Student: The target is a YgiT-type zinc finger domain-containing protein from unclassified Lachnospiraceae, possibly just one domain of it: MKTCICDKCKKEIKINIEEMVIGHDNDGEEIIEQFFICPECNAHYTVFISDKFMRTKMRIMQGLMGKTYNQNARNALLKEMQEHFKKLKAKYNRT

The starting binder is a nanobody: QVQLQESGGGLVQAGGSLRLSCAASGNSPAFFMRGWYRQAPGKEREFVAAIIVGGSTNYADSVKGRFTISRDNAKNTVYLQMNSLKPEDTAVYYCASLFEQYWGQGTQVTVSS

Predicted structure:
Amino acid sequence: MKTCICDKCKKEIKINIEEMVIGHDNDGEEIIEQFFICPECNAHYTVFISDKFMRTKMRIMQGLMGKTYNQNARNALLKEMQEHFKKLKAKYNRT
Amino acid sequence: QVQLQESGGGLVQAGGSLRLSCAASGNSPAFFMRGWYRQAPGKEREFVAAIIVGGSTNYADSVKGRFTISRDNAKNTVYLQMNSLKPEDTAVYYCASLFEQYWGQGTQVTVSS
Repeated sequence: MKTCICDKCKKEIKINIEEMVIGHDNDGEEIIEQFFICPECNAHYTVFISDKFMRTKMRIMQGLMGKTYNQNARNALLKEMQEHFKKLKAKYNRT
Repeated sequence: QVQLQESGGGLVQAGGSLRLSCAASGNSPAFFMRGWYRQAPGKEREFVAAIIVGGSTNYADSVKGRFTISRDNAKNTVYLQMNSLKPEDTAVYYCASLFEQYWGQGTQVTVSS
């Protein structure tokens, strides 16, 4: 059973990852948040946010992970994805 | 810091089954994108299966219908159920955390004819 210490209430808690549509882009594609809730204090913890751009990049990353010669491409893609995730967190007020 | 530990490999006859486990340790809940890769002697490492946000799964064509990736959130563990094993499945199987770029040390699977 996966547990961690909640940053807010400091109790050891069981983590259950949940998913929720939190918006749509201009083309109607879903914006999806993966998160968990502390069962003791109800603190909300965002694990990830994905839009169409992010999901497309995940599929490319899966292909690149299998080849050792792709390290530079993987690093560049990871940086791009991390930057995009920061933008999504700010846009959807998940800081 | 996340560490990945594979287990469950071994020697099995063709047609048999094995279940691999990938346990993540550390203080991060980031287990939403994990995958299995494999490398046979003299070959490039290749994609086997991944489970990503929302529980969506993806498989290499060579294993579709025989392998199943799954996740146990409570144990922070990802599994690869391998059925109908073939000698061609012989390889070192690696667990990877796709977003965080962590790799396990690998577990040997050997399928005898």

Where do they meet?

Tutor: The site spans target helices bearing Met58, Gln62, Leu78 and Met81, strands bearing Glu19, Gln34 and Phe48, and loop residues such as Met65. The nanobody uses its three binding loops, CDR1 to CDR3, and some framework. Numbering runs sequentially along each chain, not by an antibody scheme. All structures and binding effects here are model predictions, so experiments might disagree.

Student: What comes of threonine in place of Ser97 and glutamate in place of Phe99, both in CDR3?

Tutor: Predicted affinity is lower than the starting design's, with no reliable placement on the target. Ser97 only grazes target Met65, while Phe99 rests against target Phe48, Leu78 and Met81. A charge probably suits that oily patch poorly, but the substitutions' effects cannot be separated.

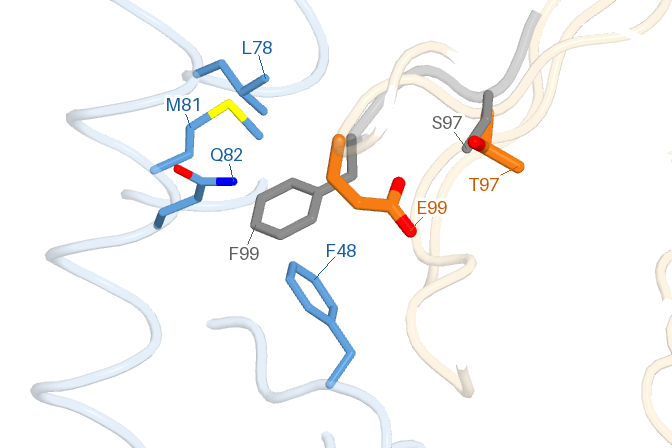
Glutamate in place of Phe99 and threonine in place of Ser97, with target Phe48, Leu78 and Met81; old side chains are gray, new ones orange and target residues blue. These views use one predicted model apiece and draw its polar contacts as dashes; the text follows the consensus of the predictions, so the two can differ.

Student: And asparagine in place of Gly54, in CDR2?

Tutor: That is predicted to diminish binding. Gly54's backbone hydrogen-bonds to target Glu19. The variant's position is uncertain, but a side chain may crowd this turn or restrict its shape.

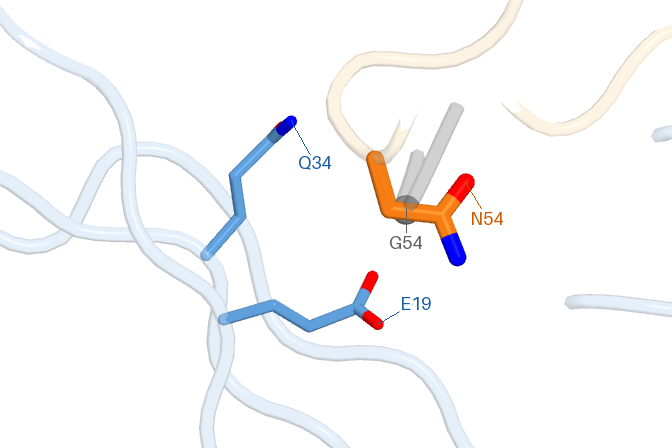
Asparagine in place of Gly54, overlaid on the earlier pose, with target Glu19 and Gln34.

Student: What about aspartate in place of Ser97, alone?

Tutor: Predicted affinity is lower, and no dependable arrangement emerges. Serine's faint contact with target Met65 explains little; a larger side chain might disturb the base of CDR3.

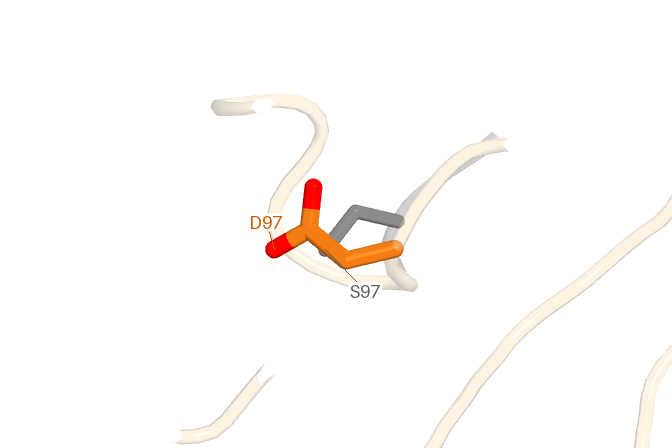
Aspartate in place of Ser97, with no target residue near enough to draw.

Student: Suppose we have tryptophan in place of Phe31 in CDR1, and tyrosine in place of Val53 in CDR2?

Tutor: Together they are predicted to diminish binding. Phe31 lies against target Ile17, and Val53 against target Gln34 and Met58. Either bulkier ring could be hard to accommodate, though the new contacts are unresolved.

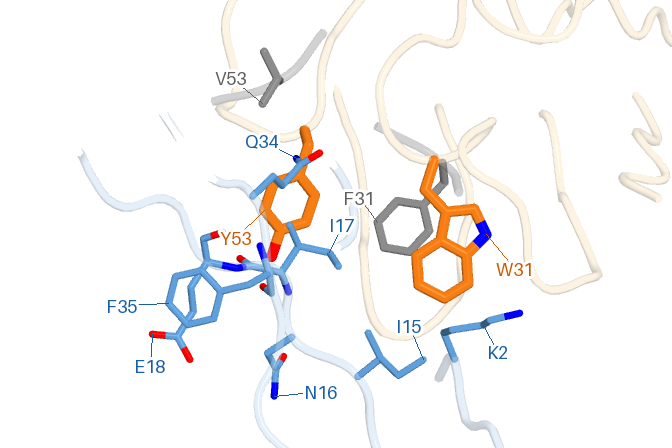
Tryptophan in place of Phe31 and tyrosine in place of Val53, overlaid on the earlier pose, with target residues including Ile17 and Gln34.

Student: How does asparagine in place of Ala50, in CDR2, fare?

Tutor: Predicted affinity is about the same. Ala50 touches target Gln62. An amide could hydrogen-bond there, but the variant has no trustworthy pose to show it. The starting design remains the running best.

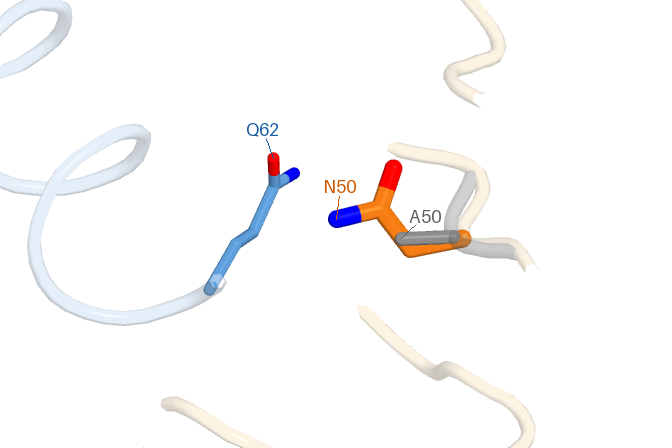
Asparagine in place of Ala50, overlaid on the earlier pose, with target Gln62.

Student: What about leucine in place of Val53 with valine in place of Phe99?

Tutor: This step is predicted to diminish binding, and leaves the pose in doubt. Valine keeps position 99 hydrophobic but may be too short to span target Phe48, Leu78 and Met81. Leucine's own effect beside target Gln34 and Met58 is hidden by the pairing.

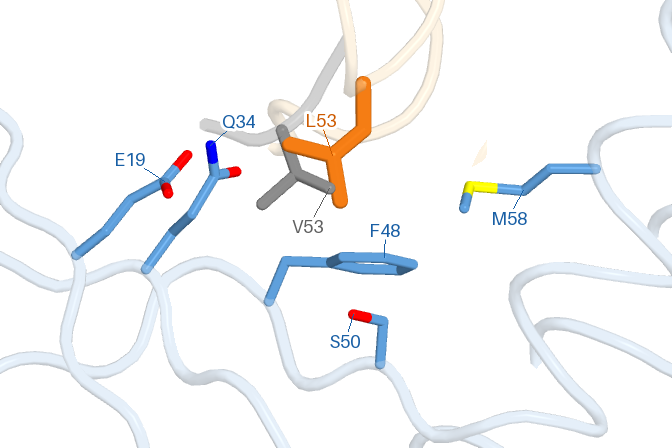
Leucine in place of Val53, with target Glu19, Gln34, Phe48, Ser50 and Met58.

Student: And valine in place of Leu98, in CDR3?

Tutor: Predicted affinity is higher, making this the running best. Leucine touches target Gln62 and Met65; valine meets target Met58, Met61 and Met65. The compact side chain seems to nestle better among these flexible, oily methionines, even though the binder's Ala50, Val53 and Phe99 lose touch with target Gln62, Met58 and Phe48, respectively.

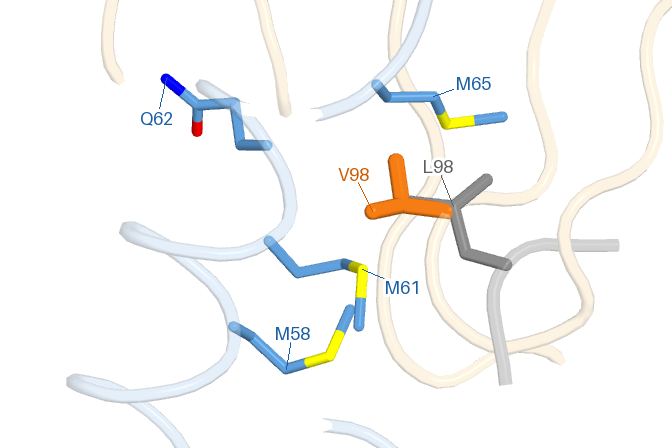
Valine in place of Leu98, with target Met58, Met61, Gln62 and Met65.

Student: Keeping Val98, what about leucine in place of Met33 in CDR1, plus isoleucine in place of Tyr102 in CDR3?

Tutor: The pair is predicted to boost binding, and both carry forward. Leu33 keeps methionine's contact with target Met58 and adds Gln62, while position 102 only skims target Met65 either way. The binder's Ile52, Val53 and Val98 gain contacts with target Arg59, Arg55 and Gln62, respectively. Hydrogen bonds to target Glu19 and Gln62 disappear, as does a salt bridge to target Lys67. Closer packing may outweigh those losses, but neither substitution can take sole credit.

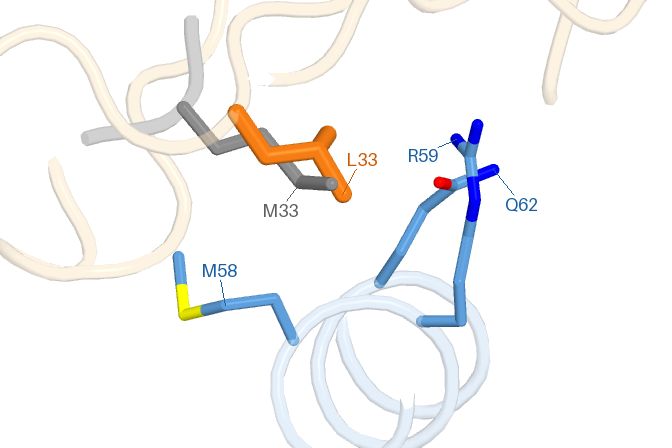
Leucine in place of Met33, with target Met58, Arg59 and Gln62.

Student: What happens with tyrosine in place of Phe32, in CDR1?

Tutor: Predicted affinity is far lower. Phe32 sits against target Phe48 and Met58, whereas the variant cannot be placed reliably. Tyrosine adds only a hydroxyl, so this hydrophobic spot may lack room or a hydrogen-bond partner for it.

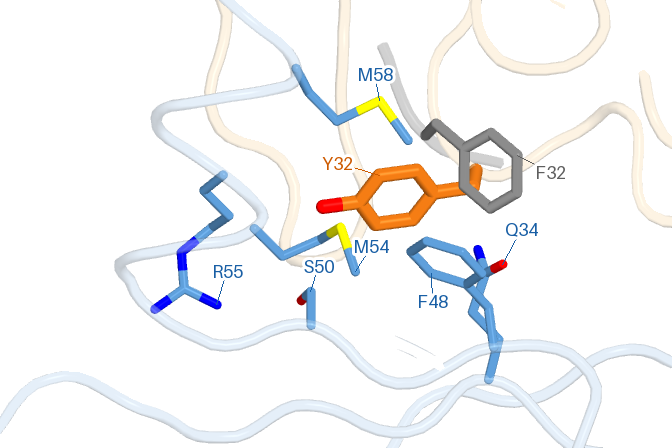
Tyrosine in place of Phe32, with target residues including Phe48, Met54 and Met58.

Student: And isoleucine in place of Glu100, in CDR3?

Tutor: It is predicted to diminish binding sharply, with no settled pose. Glu100 has no consistent contact with the target, so contacts don't explain this. Perhaps the loop needs an exposed polar residue.

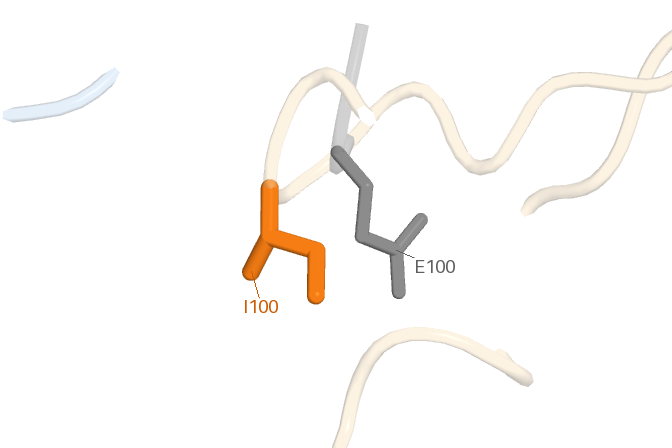
Isoleucine in place of Glu100, with no target residue near enough to draw.

Student: What does alanine in place of Ser28, in CDR1, do?

Tutor: It leaves predicted affinity essentially unchanged. Both residues just brush target Lys2, suggesting the hydroxyl adds little. The binder's Asn58 gains contact with target Arg59 as Val53 loses target Arg55. The running best keeps serine.

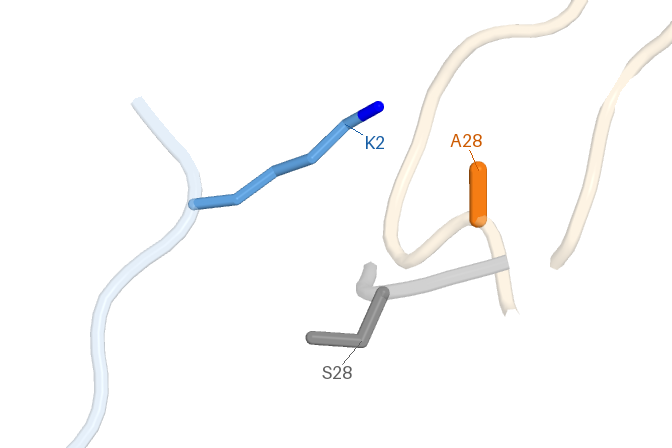
Alanine in place of Ser28, with the old binder overlaid on the new pose, beside target Lys2.

Student: What about leucine in place of Val53, by itself?

Tutor: This is predicted to boost binding and becomes the running best. Valine touches target Gln34 and Arg55; leucine reaches across the strands to target Glu19, Ile32, Gln34, Phe48 and Ser50, apparently filling the space better. The binder's Leu33 loses target Gln62, but Ser28 gains a backbone hydrogen bond to target Lys2, and Ala30 and Phe32 gain target Ile17 and Ser50, respectively. This points to Val99 as the liability in the earlier pairing, although the background differs.

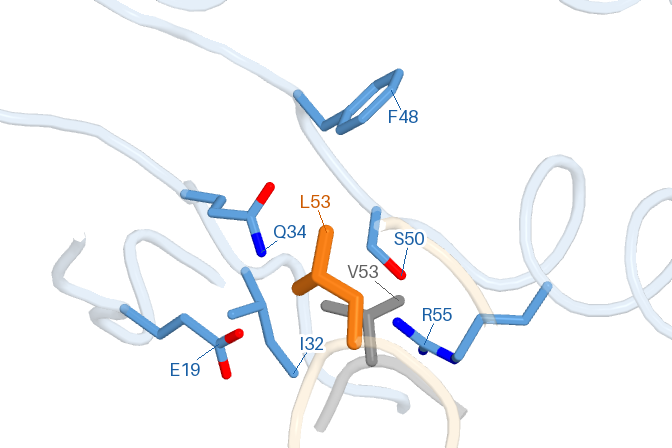
Leucine in place of Val53, with target Glu19, Ile32, Gln34, Phe48, Ser50 and Arg55.

Student: With Leu53 retained, how about serine in place of Pro29, in CDR1?

Tutor: Predicted affinity is much lower, and the binder's placement becomes uncertain. Proline leans on target Val47 and restricts the backbone. Serine plausibly gives up both the nonpolar contact and that stiffness.

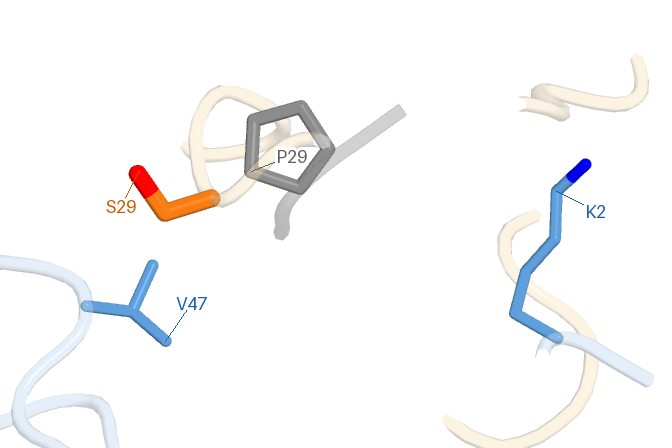
Serine in place of Pro29, with target Lys2 and Val47.

Student: And lysine in place of Asn58, in CDR2?

Tutor: That is predicted to diminish binding greatly. Asn58 lies against target Arg59 and hydrogen-bonds to it. No convincing pose emerges for lysine, which cannot accept a hydrogen bond with its charged tip and probably repels the arginine.

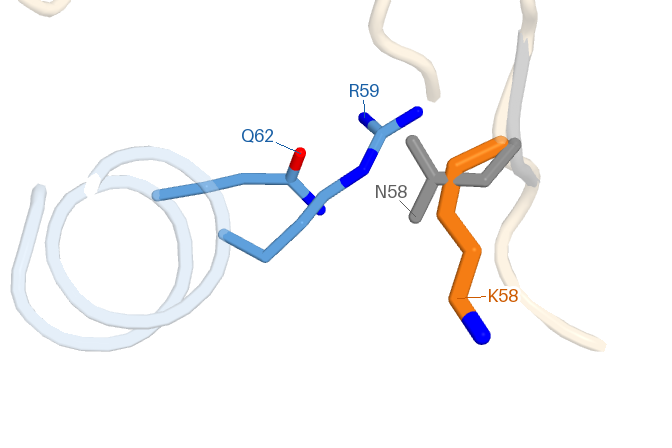
Lysine in place of Asn58, overlaid on the earlier pose, with target Arg59 and Gln62.

Student: What about tyrosine in place of Ile102, restoring the original residue?

Tutor: Predicted affinity is far lower, with an unreliable pose. Isoleucine's glancing contact with target Met65 cannot account for that; it may instead support CDR3's shape. Ile102 matters in this background, so it may have contributed when it arrived with Leu33.

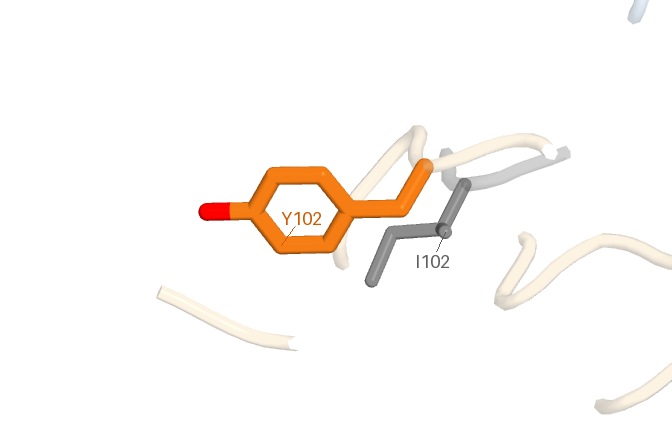
Tyrosine in place of Ile102, with no target residue near enough to draw.

Student: And valine in place of Phe32?

Tutor: The substitution is predicted to diminish binding steeply. Phenylalanine now touches target Phe48, Ser50, Met54 and Met58; valine keeps only Phe48. The binder gains contacts near target Gln62 and Gly66, but Ala30, Ile52 and Val98 lose target Gln34, Arg59 and Met58, respectively. Taken with tyrosine, this suggests a pocket suited to a large, wholly nonpolar ring.

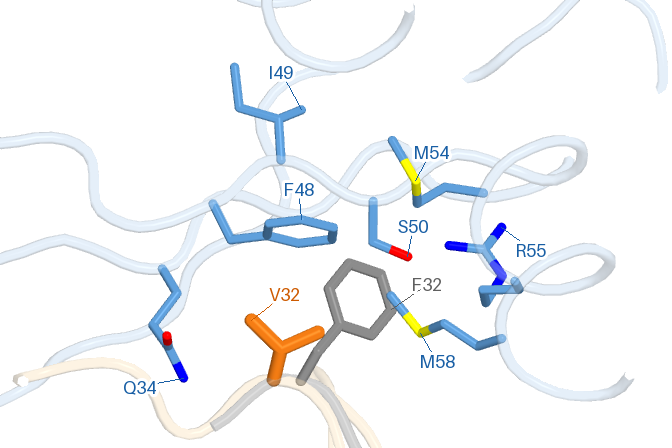
Valine in place of Phe32, with target residues including Phe48, Ser50, Met54 and Met58.

Student: Which design is best overall?

Tutor: The one with Leu33, Leu53, Val98 and Ile102. Its modelled interface is confident, and its predicted affinity is far higher than the start's: QVQLQESGGGLVQAGGSLRLSCAASGNSPAFFLRGWYRQAPGKEREFVAAIILGGSTNYADSVKGRFTISRDNAKNTVYLQMNSLKPEDTAVYYCASVFEQIWGQGTQVTVSS

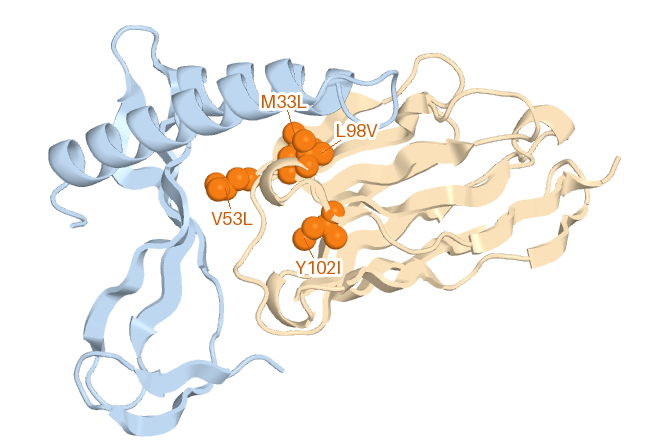
The whole final complex, with the target pale blue, the binder pale orange and side chains that differ from the start as orange spheres.

Student: So what does this target want from a binder?

Tutor: The predictions favor closely fitted hydrophobic side chains. On the binder, that means phenylalanine at 32 against target Phe48, Met54 and Met58, leucine at 53 across the strands, and compact valine at 98 among the methionines. Phe99, against target Leu78 and Met81, and Leu33, against target Met58, also carry the interface, though neither is changed alone.

Around that core, they favor Pro29 beside target Val47, Gly54 beside target Glu19, and neutral, hydrogen-bonding Asn58 facing target Arg59. In the framework, Arg71 forms a salt bridge with target Glu19, and Tyr37 and Trp103 cover target Met65. Ser97, Glu100 and Ile102 are worth keeping despite little direct contact.

The predictions argue against shrinking Phe32 or giving it a hydroxyl, putting positive charge beside target Arg59, and probably charging or shortening position 99.